# Minibinder design against a Rhizobium hemerythrin-like domain-containing protein

Target sequence: MKDMTSNIFSDLEACYGQLISWCDLLEAIADFLPCHVDERLCETITVGLVPLLATSHQLEERLLCTGLGLIMNDEEFSEADQRRRASRLLDYDAAQEVVETLHSLQGGRCTLSWDAVGYQLRSFFGSMRRHIRSEREIMGLIKKAMATGGSGPVTSIVATKAA

Starting binder: MDEAEELLEALEDLFDEDSEVSFDDVFQIFLYLLLEIVEENGQPDSAYIKRIRRLLRRWRRRARRKERRRRRRKRRKRR

This is the structural model for those sequences.
Amino acid sequence: MKDMTSNIFSDLEACYGQLISWCDLLEAIADFLPCHVDERLCETITVGLVPLLATSHQLEERLLCTGLGLIMNDEEFSEADQRRRASRLLDYDAAQEVVETLHSLQGGRCTLSWDAVGYQLRSFFGSMRRHIRSEREIMGLIKKAMATGGSGPVTSIVATKAA
Amino acid sequence: MDEAEELLEALEDLFDEDSEVSFDDVFQIFLYLLLEIVEENGQPDSAYIKRIRRLLRRWRRRARRKERRRRRRKRRKRR
């Protein structure tokens, strides 16, 4: 249990580090629009970013299974789970839209202004950075709960409600 | 990574020499660097990106200054 949970934290932190580096790349692109964004860069982002995001979402799901219950009662858990699932779907859709926009620039088929492209990019990596900050905070709380034995206030609250 | 660092140093040297390389060309060289780093590492490198963004801002600022000076010189030559 400890080894499996430690592996999830480590893998997820590695994904977050990588996702942040892709956000930094997108920010560099946004800073210097309308400078040329070539097809090779667009494909590199497509291949690197979208599967990585999917991997991070799978790990976040496993974190729910192993950890959120240590820091939340059942009602809190259900609400947090719903919000996090909705957030992941929105982020995944936004990543796909970013990739589609970058590819559309190549054929001159993009209907968005350069300002709108910049806004879309900044909205995406802003959302990703906020998501990662939030998830890192949750991971910290879970780690603290595990260090105290995992049977603290959350377990007491749940036992009280069971009647 | 040795190759990326050498190219970055060369670009910094070109800046210090006040090279006439266009900003668009410098930007494409930095994109090439970013792509080579991703190809080698499987991901971008935030430290290199941060350094690249800083240098690109300096190149753009200088390019804008040179354009303003060139326009002032053209106005002075016309009487």

All structures and changes in binding described here are computed predictions, not measurements.

## V38I

What does V38I do to the predicted strength of the complex? Nothing notable. In the binder's second helix, Ile38 rests against target Trp22 and Thr44 just as valine does, so the site appears to tolerate an extra methylene. The starting design remains the baseline, the best design so far.

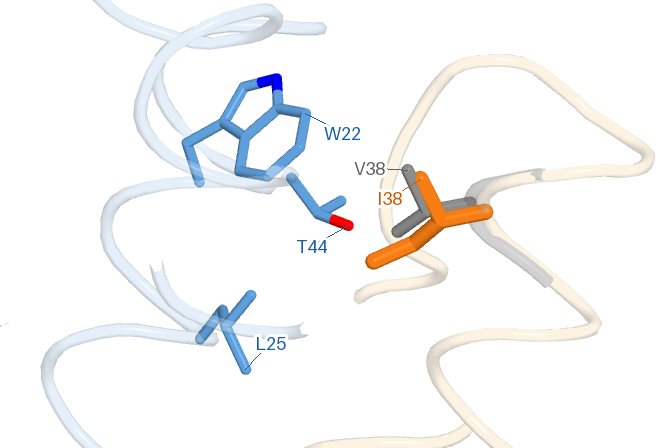
V38I near target Trp22, Leu25 and Thr44, with the old side chain gray, the new one orange and target residues blue. Here and below, any dashes link polar atoms that lie close in one sampled model; only those that persist from model to model count as bonds in the text.

## R60V

If we make R60V, do we lose affinity? Yes, predicted affinity falls. Arg60, in the binder's third helix, lies against target Phe32 and hydrogen-bonds to the backbone of target Asp31. Valine keeps the Phe32 contact but cannot form that bond, which may explain the loss.

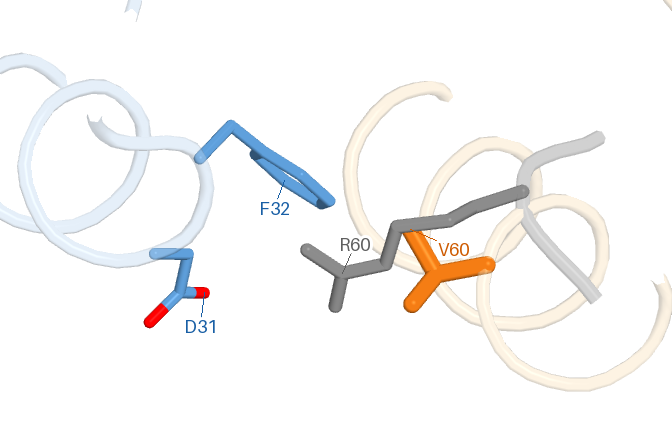
R60V near target Asp31 and Phe32.

## S46R and R53N

How does a mutant with S46R and R53N compare with the baseline? It is predicted to bind less well. Both replacements are in the third helix. Arg46 trades serine's hydrogen bond to target Asp24 for a salt bridge and reaches target Ile20 and Ser21. Asn53, however, gives up arginine's salt bridges to target Glu27 and Asp31. Losing these charge pairs is a plausible cause, though neither replacement is tested alone.

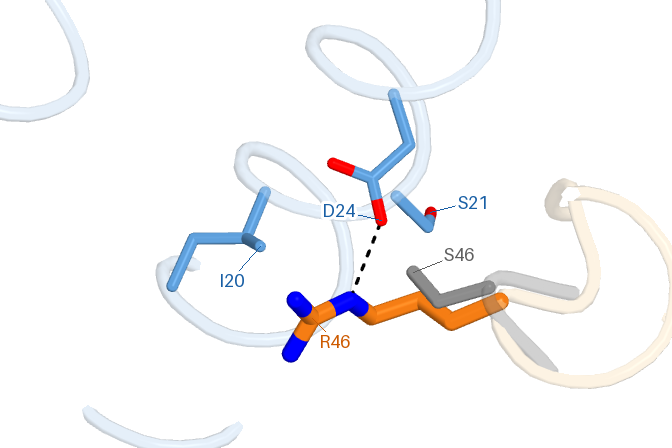
S46R near target Ile20, Ser21 and Asp24.

## Q43N and R53M

Do Q43N and R53M together help or harm binding? They harm it greatly, the prediction says. In the binder's loop, Asn43 keeps glutamine's contact with target Gln18, adds Trp22 and hydrogen-bonds to Ser21. Met53 lies against target Ala28, Asp31 and Phe32 but forms no salt bridges. Two mutants lacking Arg53 have now done poorly, suggesting that this acidic patch favors a positive partner.

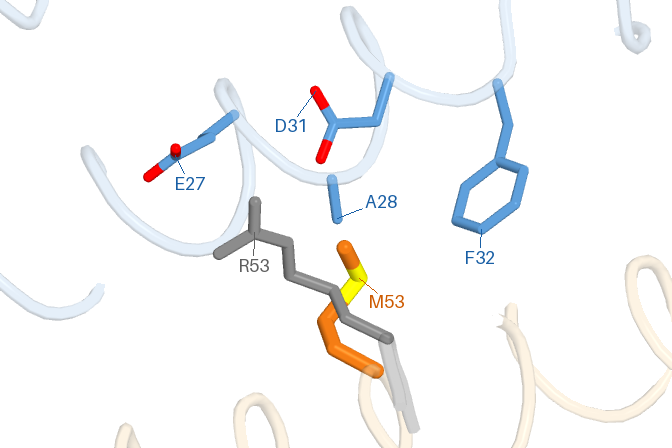
R53M near target Glu27, Ala28, Asp31 and Phe32.

## V38K and L56Y

Do V38K and L56Y leave binding intact? No, they are predicted to impair it severely. In the baseline, Val38 meets target Trp22 and Thr44, and Leu56 meets target Phe32. The mutant cannot be placed reliably on the target, so its contacts are unknown. A charge at one hydrophobic contact or a bulky ring at the other could be responsible.

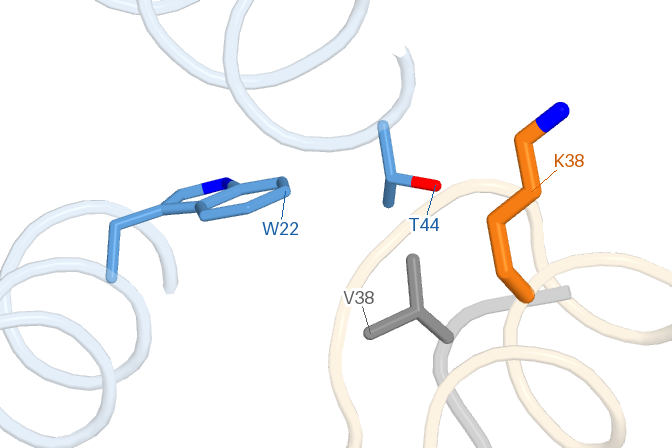
V38K near target Trp22 and Thr44.

## Q43E and R60S

What do Q43E and R60S do to the complex? They weaken it sharply in the model. Glu43 still touches target Gln18, while Ser60 loses both the bond to the target's Asp31 backbone and the contact with Phe32. Serine is probably too short to reach, but this mutant cannot divide the blame.

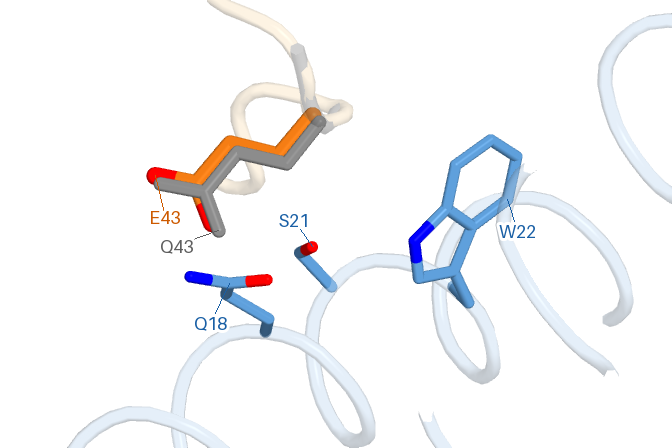
Q43E near target Gln18, Ser21 and Trp22.

## V38I and P44L

If we combine V38I with P44L, do we lose affinity? No, predicted affinity is kept. The binder shifts, bringing Ile38 onto target Ser21, Trp22 and Leu25, the patch that loop residue Pro44 covers in the baseline. Leu44 touches only Ser21, also bonding to it through its backbone. Binder Tyr32 gains a hydrogen bond to target Asp38, while binder Glu39 loses its salt bridge to target Arg40. Gains and losses seem to cancel, and the baseline stands.

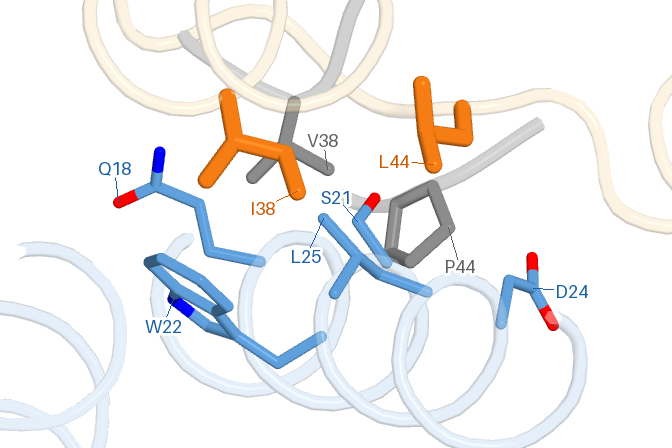
V38I and P44L near target Gln18, Ser21, Trp22, Asp24 and Leu25, with the old binder overlaid on the new pose.

## Q43E

How does Q43E alone compare with the baseline? It probably underperforms it. Glutamate touches target Gln18 just as glutamine does, so the contacts do not explain the result. The drop is smaller than with R60S included, implying that Ser60 carries a cost of its own.

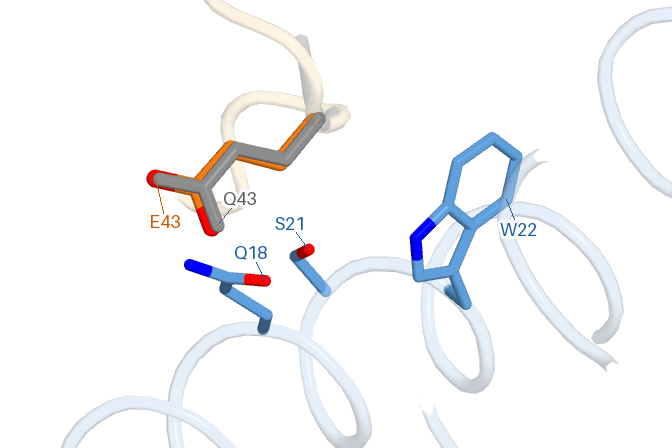
Q43E near target Gln18, Ser21 and Trp22.

## F23A and E39H

Do F23A and E39H help or harm predicted binding? Neither, really. In the second helix, Ala23 loses phenylalanine's contacts with target Phe32 and Cys35, and His39 only grazes target Arg40, glutamate's salt-bridge partner. Binder Phe27 gains contacts with target Ala28 and Ile29, perhaps compensating. Neither original side chain looks indispensable, but the pair is not kept.

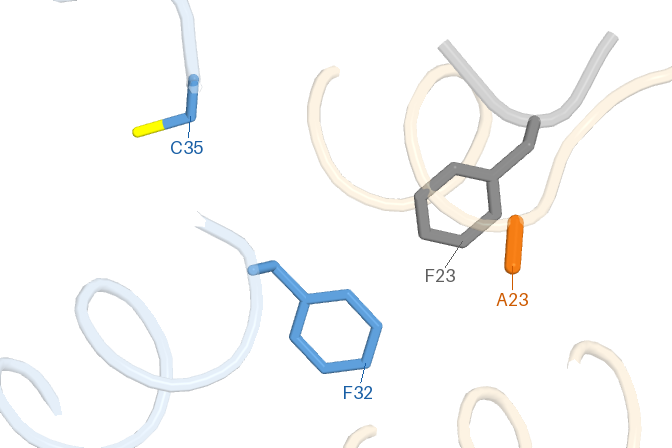
F23A near target Phe32 and Cys35.

## D24E

Does D24E leave binding intact? Yes, and it is predicted to improve it. The binder's Asp24, in the second helix, hardly reaches target Cys35. Glutamate, one methylene longer, settles against Cys35 and hydrogen-bonds to the backbone of target His36. Better reach to this loop is a plausible reason, although aspartate makes similar contacts in the V38I mutant without benefit. This mutant becomes the baseline.

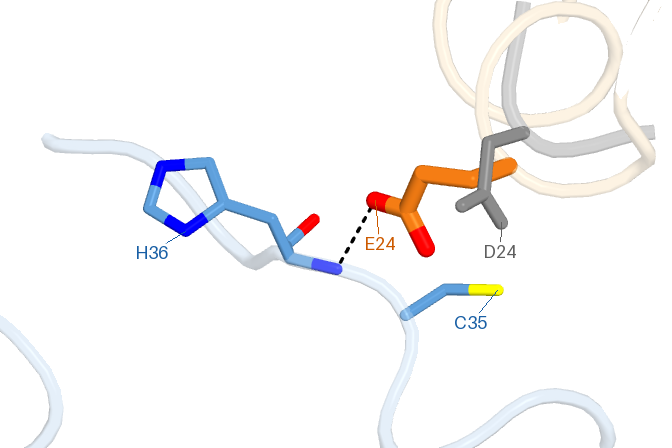
D24E near target Cys35 and His36.

## Q28N and Q43E

What do Q28N and Q43E do to the complex? They are expected to weaken it. Binder Gln28 hydrogen-bonds to the target's His36 backbone, which the shorter asparagine only brushes here, and binder Glu24 loses its hold on the same loop. Glu43 still meets target Gln18. Since Q43E is unfavorable alone, Asn28's share is unclear.

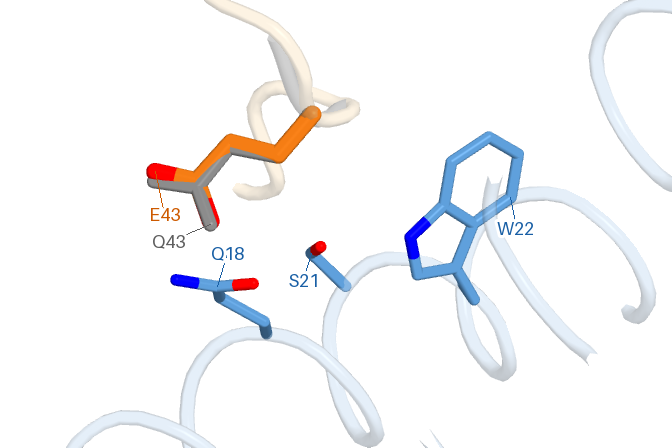
Q43E near target Gln18, Ser21 and Trp22.

## R78Y

If we make R78Y, do we lose affinity? No, computed affinity is about the same. Position 78 lies at the far end of the third helix, where neither side chain makes lasting contact with the target. The baseline keeps its arginine.

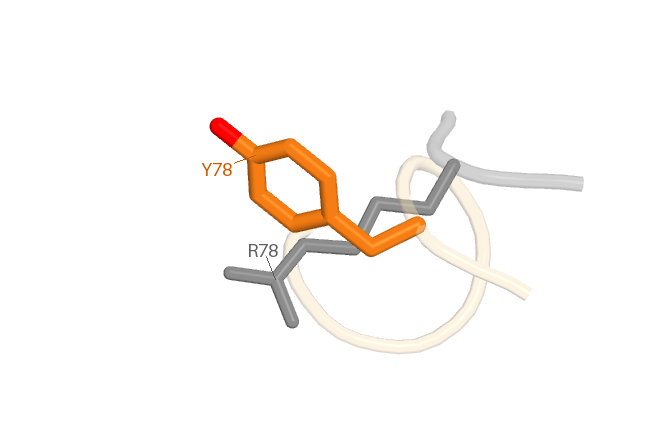
R78Y with the old binder overlaid on the new pose and no target residue close enough to draw.

## E24R and Q28K

How does a mutant with E24R and Q28K compare with the baseline? Its predicted binding is weaker. Glu24 and Gln28 both hydrogen-bond to the target's His36 backbone, whereas neither new side chain holds any contact. Arginine and lysine side chains donate hydrogen bonds but cannot accept them, which may suit this loop poorly.

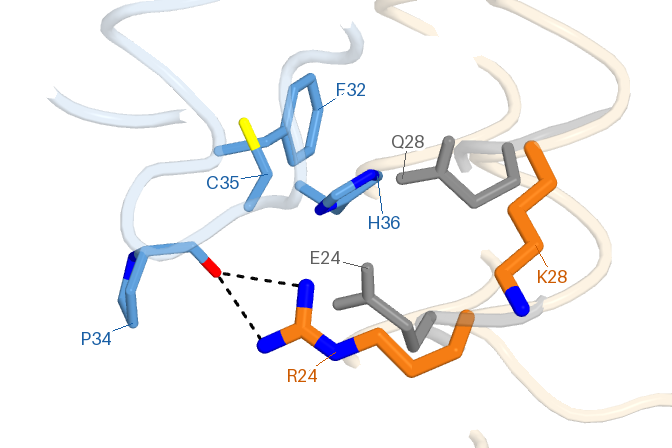
E24R and Q28K near target Phe32, Pro34, Cys35 and His36.

## V38I and E39M

Do V38I and E39M help or harm binding? They help, according to the prediction. The binder shifts so that Ile38 covers target Ser21, Trp22 and Leu25, while Met39 takes up valine's former partners, Trp22 and Thr44. Binder Phe27 and Phe30 gain contact with target Ala28, and binder Leu31 with target Ile29. The salt bridges from binder Glu36 and Glu39 to target Arg40 disappear, so broader hydrophobic packing apparently outweighs them.

V38I alone changes little in the starting design, which points to methionine or the combination. Both replacements join D24E in the new baseline.

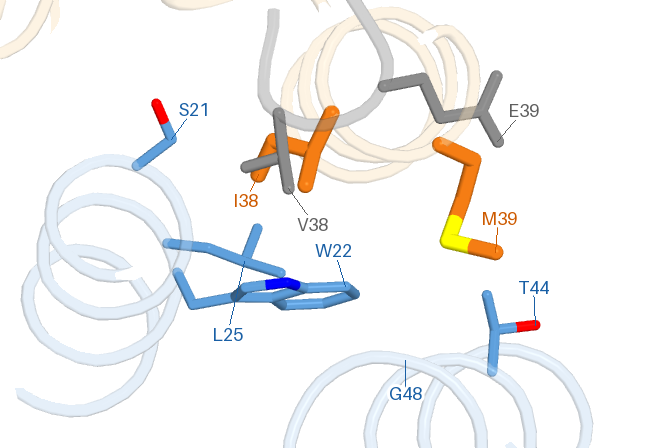
V38I and E39M near target Ser21, Trp22, Leu25, Thr44 and Gly48, with the old binder overlaid on the new pose.

## F30I

Does F30I leave binding intact? No, predicted binding suffers badly. Phe30, in the second helix, reaches target Ala28, but the shorter, branched isoleucine makes no stable contact. Binder Gln43 and Ser46 also lose hydrogen bonds to target Ala14 and Asp24, respectively. The ring may therefore support the seating of the binder as well as touching the target.

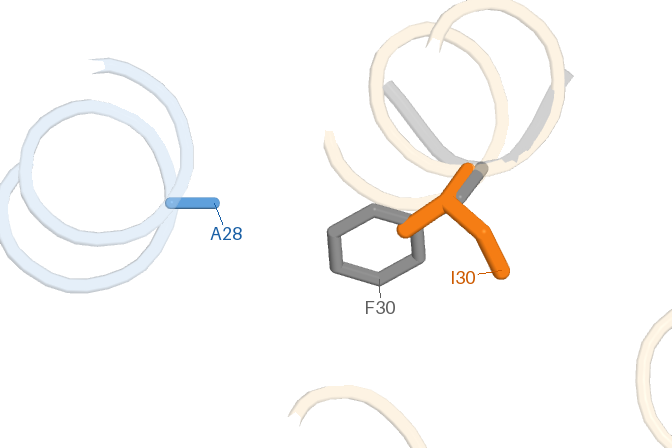
F30I near target Ala28.

## Q28N

What does Q28N alone do to the complex? It weakens it in the model. Asn28 keeps glutamine's bond to the target's His36 backbone, adds one to the backbone of Asp38 and touches Leu41. These contacts do not explain the loss, a reminder that extra hydrogen bonds need not make a better design.

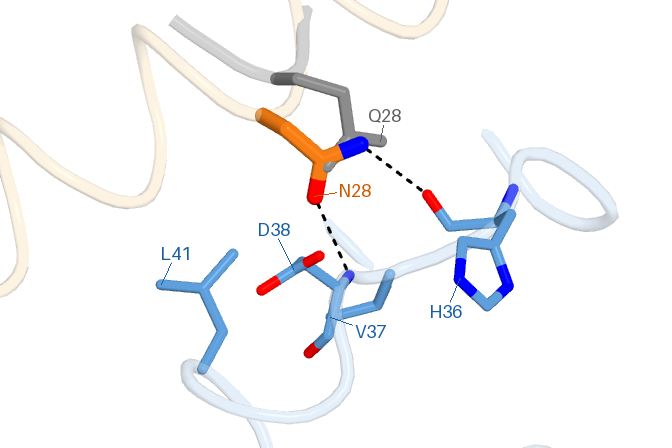
Q28N near target His36, Val37, Asp38 and Leu41.

## L31Q

If we make L31Q, do we lose affinity? Yes, it is expected to fall. Leu31, in the second helix, nestles against target Ile29 and Leu41. Glutamine leaves Ile29 and hydrogen-bonds to the target backbone at His36 and Asp38. The binder shifts, and its Tyr32 loses hold of target Asp38. The new polar bonds probably fail to repay the cost of putting an amide in a hydrophobic site.

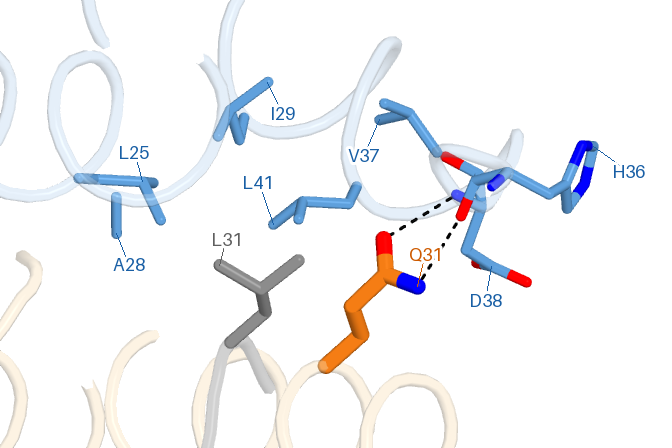
L31Q near target Leu25, Ala28, Ile29, His36, Val37, Asp38 and Leu41.

## What this target wants

The best design carries D24E, V38I and E39M. Its interface is modelled with confidence, and it is predicted to bind far better than the starting design.

Final sequence: MDEAEELLEALEDLFDEDSEVSFEDVFQIFLYLLLEIIMENGQPDSAYIKRIRRLLRRWRRRARRKERRRRRRKRRKRR

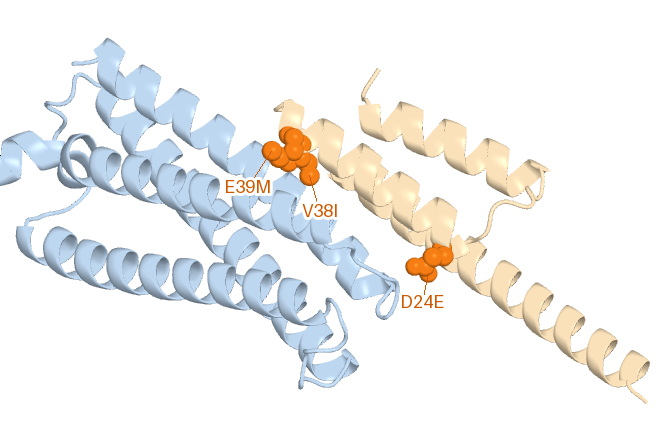
The final complex, with the target pale blue, the binder pale orange and the changed side chains as orange spheres.

The predictions favor a hydrophobic face on the binder's second helix: aromatic Phe30 against target Ala28, Leu31 against target Ile29 and Leu41, and Ile38 with Met39 around target Trp22. Binder Phe27, Leu34 and Leu35 complete this face, though they are never varied.

Around it, they favor polar side chains of suitable length and charge. Binder Glu24 and Gln28 bond to the target's His36 backbone, neutral Gln43 serves the binder's loop, and Arg53 pairs with target Glu27 and Asp31. Long Arg60 is preferred beside target Phe32, although its bond to Asp31 is absent from the final model.

They disfavor glutamine at binder position 31, glutamate at 43, and shorter side chains at 28, 30 and 60. On the evidence of paired replacements only, they also argue against removing Arg53, making both 24 and 28 positive, and combining Lys38 with Tyr56. Salt bridges to target Arg40 appear expendable when hydrophobic packing takes their place.